# Nanobody mutations at the surface of a bacterial metal-sulfur cluster assembly factor

The target is a bacterial metal-sulfur cluster assembly factor, possibly one domain of the full protein. The site combines a helix and short tail at its C-terminal end with a loop from near its N-terminus, and presents both acidic and hydrophobic side chains. The binder is a 122-residue nanobody (VHH).

Target sequence: MLSKDELLELIRPVIDPEVGFSIVDMGLIYEAAHNEDGTVNVTMTLTTPMCPLGPQIADEVVATLEKHPDISQATLQWSFSPSWNPATMASDEVKWAMGIFS

Starting nanobody: QVQLQESGGGLVQAGGSLRLSCAKSGRPISINVMGWFRQAPGKEREFVAAIKASDGITNYADSVKGRFTILRDKGMNTAYLQMNSLEPEDTAVYYCAASSRLVGSSRYEAFWGQGTQVTVSS

Backbone model:
């Protein structure tokens, strides 16, 4: 079974095309879990609930995870509670690039 | 292409000072933030200091507050890091970084220098 950190590394190449950073470094992945049956559940958010690229990003996350030999199926659910807050959720590199000094 | 070139690194004794410079050249870009990161052997790269182009507001990592000062020229073509009261724990490769944002866009780009070694001997 892969850890949450290992799952995040698999997802890291997926880029938010509107902002230009990894969805992992932006803090958009709220949960990721690898179950004993080989399935992965992902909970993620978007920079705004109205983002029209949500389905495209979700498809890329699922496809990327399902390339891994130990992952039989990946499912993704959306969560907008809490709302995405880059000041608390993004990596330091993303925060400084966006000018978020906290 | 955008190029960032660091200079001013070297060997210094504990308690000493160094000034790093970062010169931006190449394609003109609208700078949003310029800053400095560092990476010590076996550690992840960590934030050191940044300055916003729009208003000059600065931010520092807690570990360097009061000892390091980030400075810029008005055109944001050059940023400086004045490092005072250096400690052996400050030993790292220091990277200059810049971000840009297209006007009217949520898209960001980030640019990194090659790094300059700073070694603080006890």
């Amino acid at each position: 079974m892969l850890s949450k950190d290992e799952l995040l590394e698999l997802i890291r190449p997926v880029i938010d095309p509107e902002v230009g950073f990894s969805i992992v470094d932006m803090g958009l992945i709220y949960e990721a879990a690898h179950n004993e049956d080989g399935t992965v559940n992902v909970t993620m958010t978007l920079t705004t609930p109205m983002c029209p690229l949500g389905p495209q990003i979700a498809d890329e996350v699922v496809a990327t995870l399902e390339k891994h030999p130990d992952i039989s199926q990946a499912t993704l659910q959306w969560s907008f509670s809490p709302s995405w807050n880059p000041a608390t959720m993004a990596s330091d590199e993303v925060k400084w690039a966006m000018g978020i000094f906290s | 292409q955008v190029q960032l070139q660091e200079s001013g690194g070297g060997l210094v004794q504990a308690g000493g000072s160094l000034r790093l410079s970062c010169a931006k050249s190449g394609r003109p870009i609208s700078i949003n933030v310029m800053g400095w990161f560092r990476q010590a052997p076996g550690k992840e790269r960590e934030f050191v200091a940044a300055i916003k182009a729009s208003d000059g507001i600065t931010n520092y990592a807690d570990s360097v507050k009061g000892r390091f000062t980030i400075l810029r020229d008005k055109g944001m073509n050059t940023a400086y890091l004045q490092m005072n009261s250096l400690e052996p724990e400050d030993t790292a490769v220091y990277y200059c970084a810049a971000s840009s944002r297209l006007v009217g866009s949520s898209r960001y780009e980030a640019f990194w220098g090659q790094g300059t070694q700073v070694t603080v001997s006890s």

Residues are numbered sequentially along each chain, not by an antibody scheme. All structures and outcomes here are computed predictions, and none has been checked by experiment. Each trial makes one mutation in the current lead, which is initially the starting nanobody.

## CDR2 and the target's tail

In trial 1, Lys52→Glu is predicted to be unfavorable for binding. The binder's Lys52 donates a hydrogen bond to the backbone of target Gly99 and lies against Gly99 and Phe101. With glutamate, no reliable binding pose emerges. A carboxylate cannot donate that bond and adds negative charge near an acidic target, either of which could explain the loss.

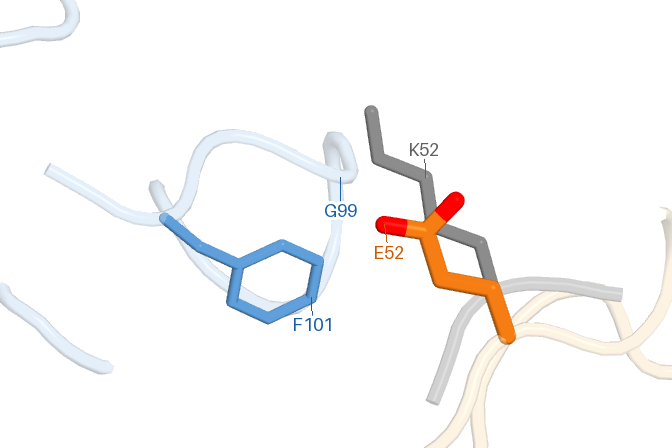
Lys52→Glu beside target Gly99 and Phe101, with the old side chain in gray, the new one in orange and target residues in blue. Each close-up shows one of several predicted models, with close polar atoms joined by dashes; the description keeps to bonds found in a majority of the models.

The modelled interface after Ala50→Tyr, in trial 2, is plausibly less stable. The binder's alanine rests its methyl group on target Phe101, whereas the tyrosine variant has no well-defined placement. There may be too little room for a ring.

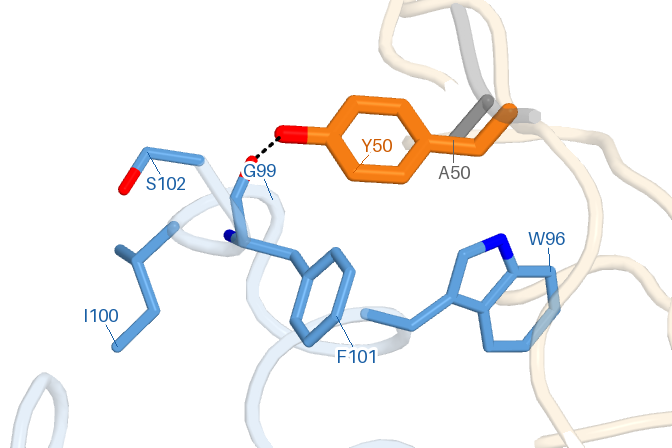
Ala50→Tyr with target Trp96, Gly99, Ile100, Phe101 and Ser102.

In trial 3, the Ala50→Glu form of the binder is expected to grip the target less tightly. The methyl contact with target Phe101 again gives way to an uncertain pose. Glutamate is charged and tyrosine is not, so their shared bulk is the simpler explanation.

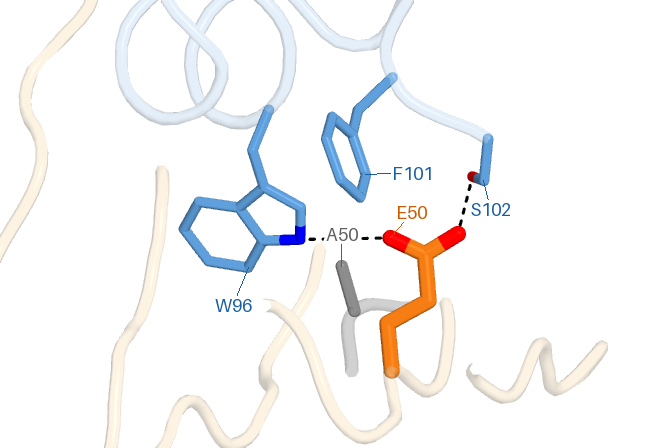
Ala50→Glu with target Trp96, Phe101 and Ser102.

When Ile57→Val is applied in trial 4, the predicted strength of contact with the target remains essentially unchanged. Isoleucine only grazes target Phe101, while the shorter valine settles against it. The closer fit brings no evident benefit, and the lead keeps isoleucine.

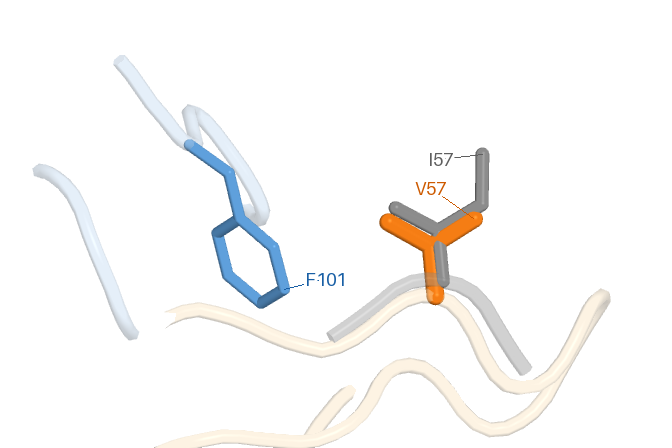
Ile57→Val beside target Phe101.

## CDR3 and CDR1 along the target's loop and helix

Computed affinity after Ser106→Glu, in trial 5, stands about level with that of the current lead. This CDR3 serine hydrogen-bonds to the backbone of target Glu18, but glutamate merely brushes Glu18 and Val19. The binder's Phe47 also loses its contact with target Trp96. Neither interaction appears essential.

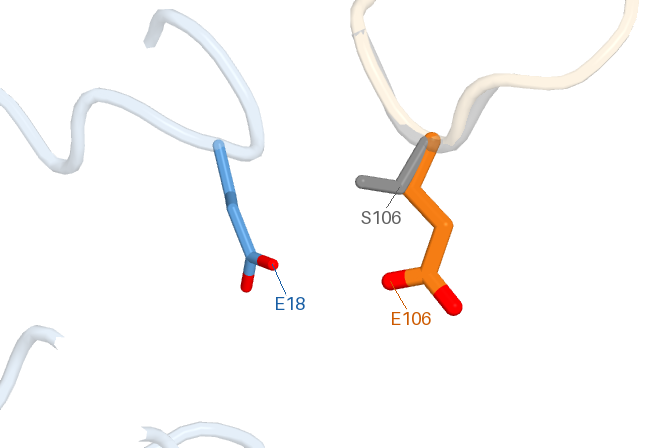
Ser106→Glu beside target Glu18.

The Ser106→Asp variant of trial 6 is predicted to be neither stronger nor weaker than the lead. The hydrogen bond is replaced by a close approach to the like charge of target Glu18, and the binder's Phe47 again leaves target Trp96. Solvent may screen the repulsion, although the contacts do not establish this. Serine stays.

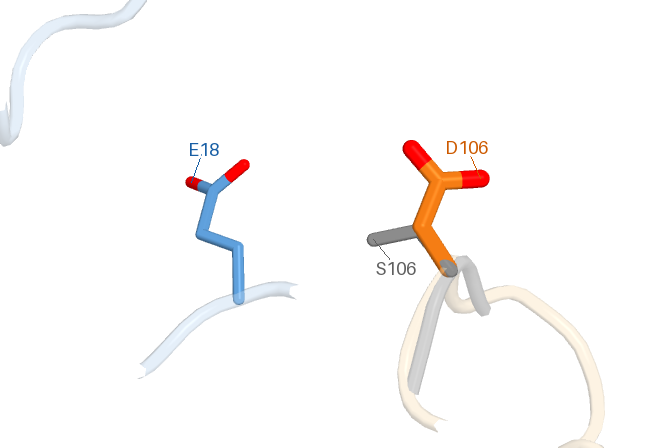
Ser106→Asp beside target Glu18.

In trial 7, Asn32→Tyr is modelled as neutral for binding. The CDR1 asparagine hydrogen-bonds to the backbone of target Ala97, whereas tyrosine leans on target Met98. A polar contact seems to be traded for a nonpolar one of similar value, and the mutation is not retained.

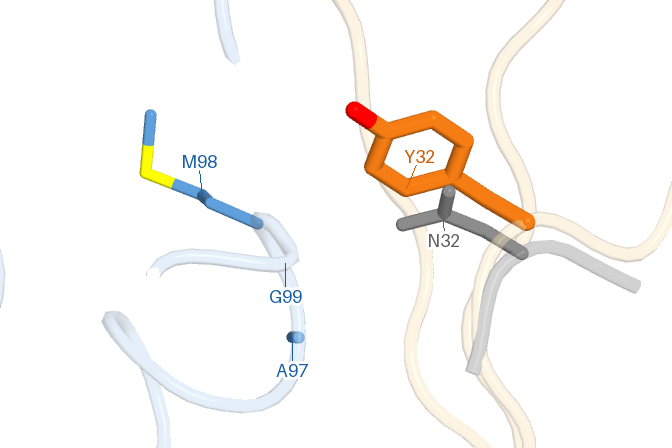
Asn32→Tyr with target Ala97, Met98 and Gly99.

The predicted interface after Arg107→Leu, in trial 8, is plausibly less stable. The CDR3 arginine hydrogen-bonds to the backbone of target Pro17, and its main chain pairs with that of target Glu18. Leucine yields no dependable pose. It could in principle keep the main-chain bond, so the missing side-chain donor or positive charge is the likelier cause.

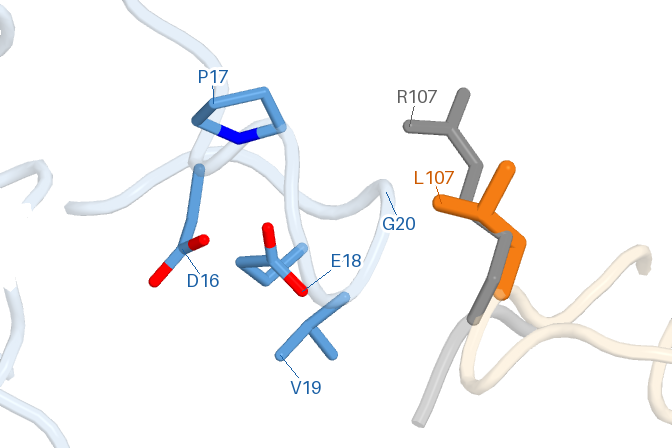
Arg107→Leu beside the target loop from Asp16 to Gly20.

In trial 9, the Tyr108→His form is predicted to hold the target less tightly. The binder's Tyr108 forms a main-chain hydrogen bond with target Val19 and lies against target Phe21, Ala97 and Met98, bridging loop and helix. The histidine variant cannot be placed with confidence. Its smaller, more polar ring probably covers this hydrophobic patch less well.

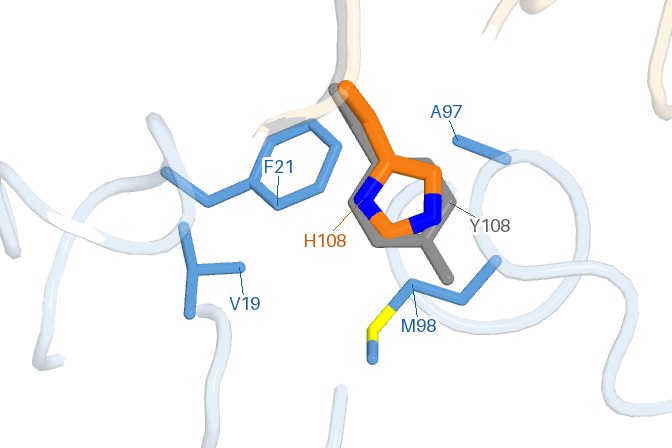
Tyr108→His with target Val19, Phe21, Ala97 and Met98.

## The face opposite target Trp96 and Phe101

When Ala50→Gly is applied in trial 10, modelled contact with the target strengthens. Alanine sits against target Phe101, while glycine only skims Phe101 and Trp96. The gains appear in CDR1, where Val33 now reaches target Ala97 and the backbone of Met34 hydrogen-bonds to target Trp96. Removing the methyl group may let the surfaces seat more closely, consistent with the results for larger residues here. This variant becomes the current lead.

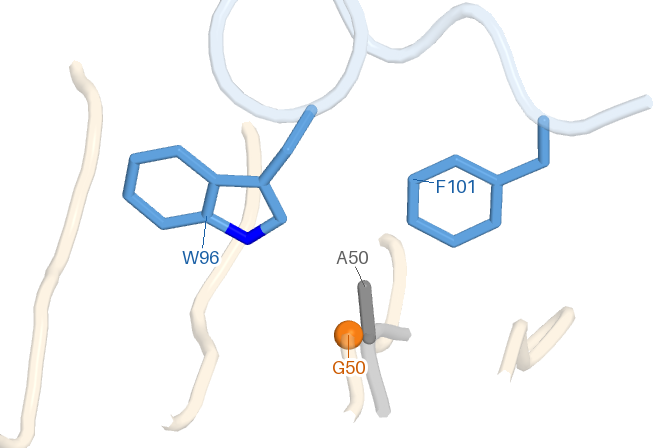
Ala50→Gly with target Trp96 and Phe101.

Predicted affinity after Gly50→Phe, in trial 11, stands far below that of the new lead. Glycine's light contact with target Trp96 and Phe101 gives way to no credible pose. Even a purely hydrophobic ring is poorly tolerated beside these aromatics, which again suggests that space is the constraint.

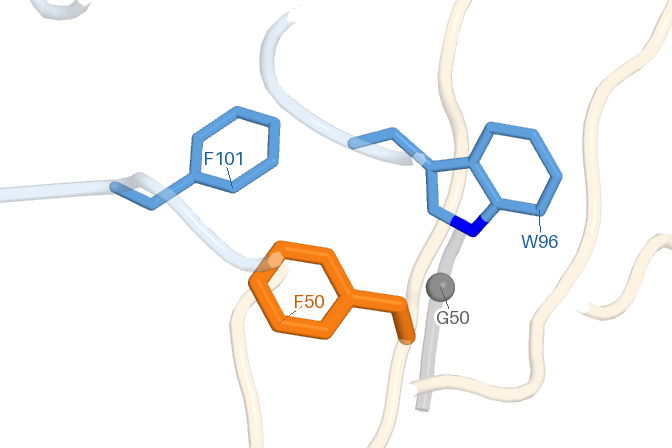
Gly50→Phe with target Trp96 and Phe101.

The Gly35→Asn variant of trial 12 is computed to be a weaker binder than the lead. The CDR1 glycine scarcely meets target Trp96. Asparagine hydrogen-bonds to Trp96 and to the backbone of target Ala97, against which it also packs, but the pose shifts. The binder's Phe37 gains contacts with target Phe21 and Ala97, and its Arg45 bonds to the backbone of target Gly20. Meanwhile, binder Asn32 and Val33 lose their contacts with target Ala97, and binder Met34 loses its bond to Trp96. The new interactions apparently do not repay the displacement of CDR1.

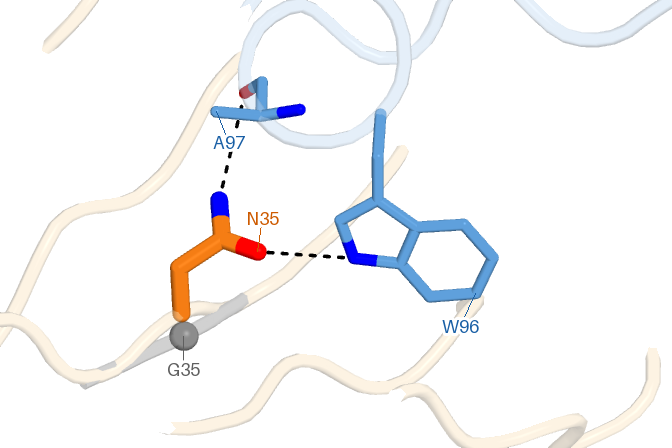
Gly35→Asn with target Trp96 and Ala97, with the previous binder superimposed on the new pose.

In trial 13, Thr58→Met is expected to be unfavorable for binding. Both residues make only marginal contact with target Phe101, yet binder Met34 loses its hydrogen bond to target Trp96 and binder Ser99 no longer packs there. The effect seems indirect, perhaps because the β-branched threonine helps keep its strand in shape.

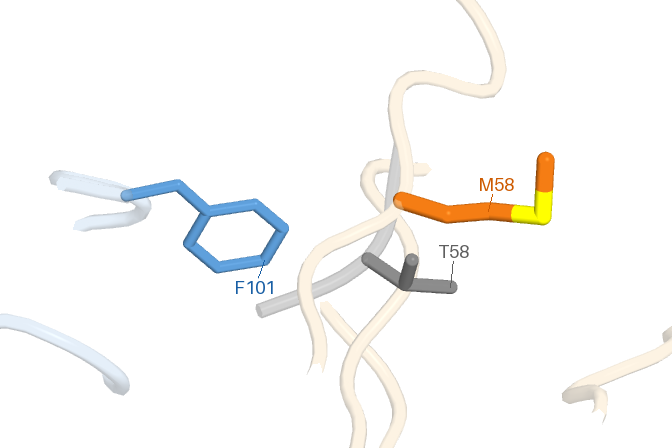
Thr58→Met beside target Phe101.

The computed interface after Lys52→Trp, in trial 14, is plausibly less stable. Lysine's contacts with target Gly99 and Phe101 disappear as the nanobody adopts a different pose. Tryptophan instead meets target Leu46, Gly54, Pro55 and Trp78 and hydrogen-bonds to the backbone of target Cys51. Together with the glutamate result, this suggests that the original pose relies on a slender, positively charged donor here.

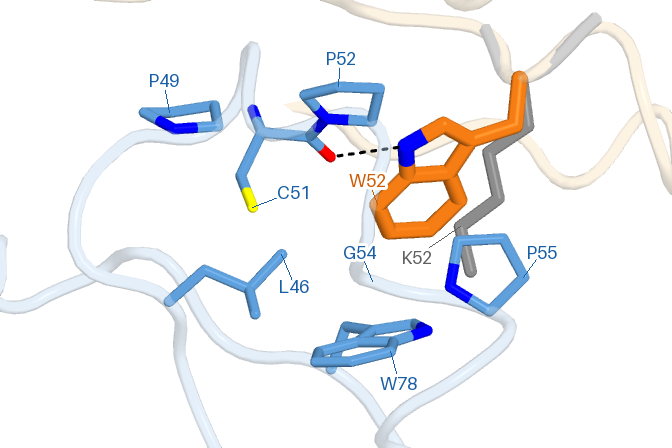
Lys52→Trp with target Leu46, Cys51, Gly54, Pro55 and Trp78, with the previous binder superimposed on the new pose.

## The base of CDR3

In trial 15, the Ala110→Val form is predicted to grip the target far more tightly. Alanine makes no consistent contact, whereas valine reaches both target Phe21 and Trp96. Its two extra methyl groups probably fill a hydrophobic gap between loop and helix. The mutation joins Gly50 in the current lead.

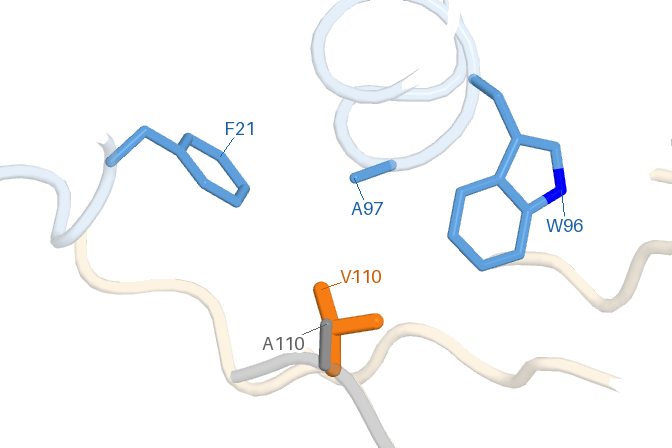
Ala110→Val with target Phe21, Trp96 and Ala97.

When Ser99→Ile is applied in trial 16, contact with the target is expected to weaken greatly. The binder's serine fits against target Trp96 and Ala97 and hydrogen-bonds to the backbone of the latter. Isoleucine leaves the pose unresolved. It both removes the hydroxyl and adds branched bulk, and this trial cannot separate the two effects.

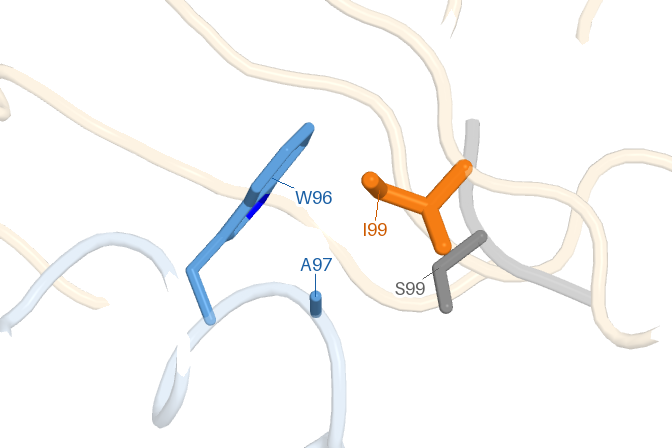
Ser99→Ile with target Trp96 and Ala97.

## The assembled interface

The best design overall is Ala50→Gly/Ala110→Val. It is predicted to bind far better than the starting nanobody, although confidence in its modelled interface is only moderate.

Final sequence: QVQLQESGGGLVQAGGSLRLSCAKSGRPISINVMGWFRQAPGKEREFVAGIKASDGITNYADSVKGRFTILRDKGMNTAYLQMNSLEPEDTAVYYCAASSRLVGSSRYEVFWGQGTQVTVSS

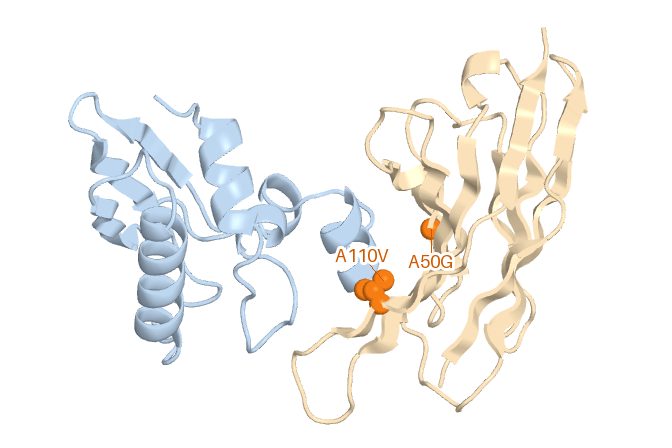
The final complex, with the target in pale blue, the binder in pale orange and the mutated positions as orange spheres.

The predictions favor a binder that closely surrounds target Trp96, here using Val33, Phe37, Phe47, Ala97, Ser99, Val110 and the backbone of Met34. They favor a compact hydrophobic side chain at binder position 110, spanning target Phe21 and Trp96, and tyrosine at 108, bridging loop and helix. Binder positions 35 and 50 do best as glycine, and 99 as a small polar residue.

Around this core, the models favor the binder's Lys52 and Arg107 as donors to the target backbone. The binder's Arg45 also forms a salt bridge with target Glu93, although no trial varies it. Binder positions 32, 57 and 106 tolerate the substitutions tried without gaining from them. The predictions argue against added bulk at binder positions 35, 50 and 99, methionine at 58, histidine at 108, and loss of the long basic side chains at 52 and 107.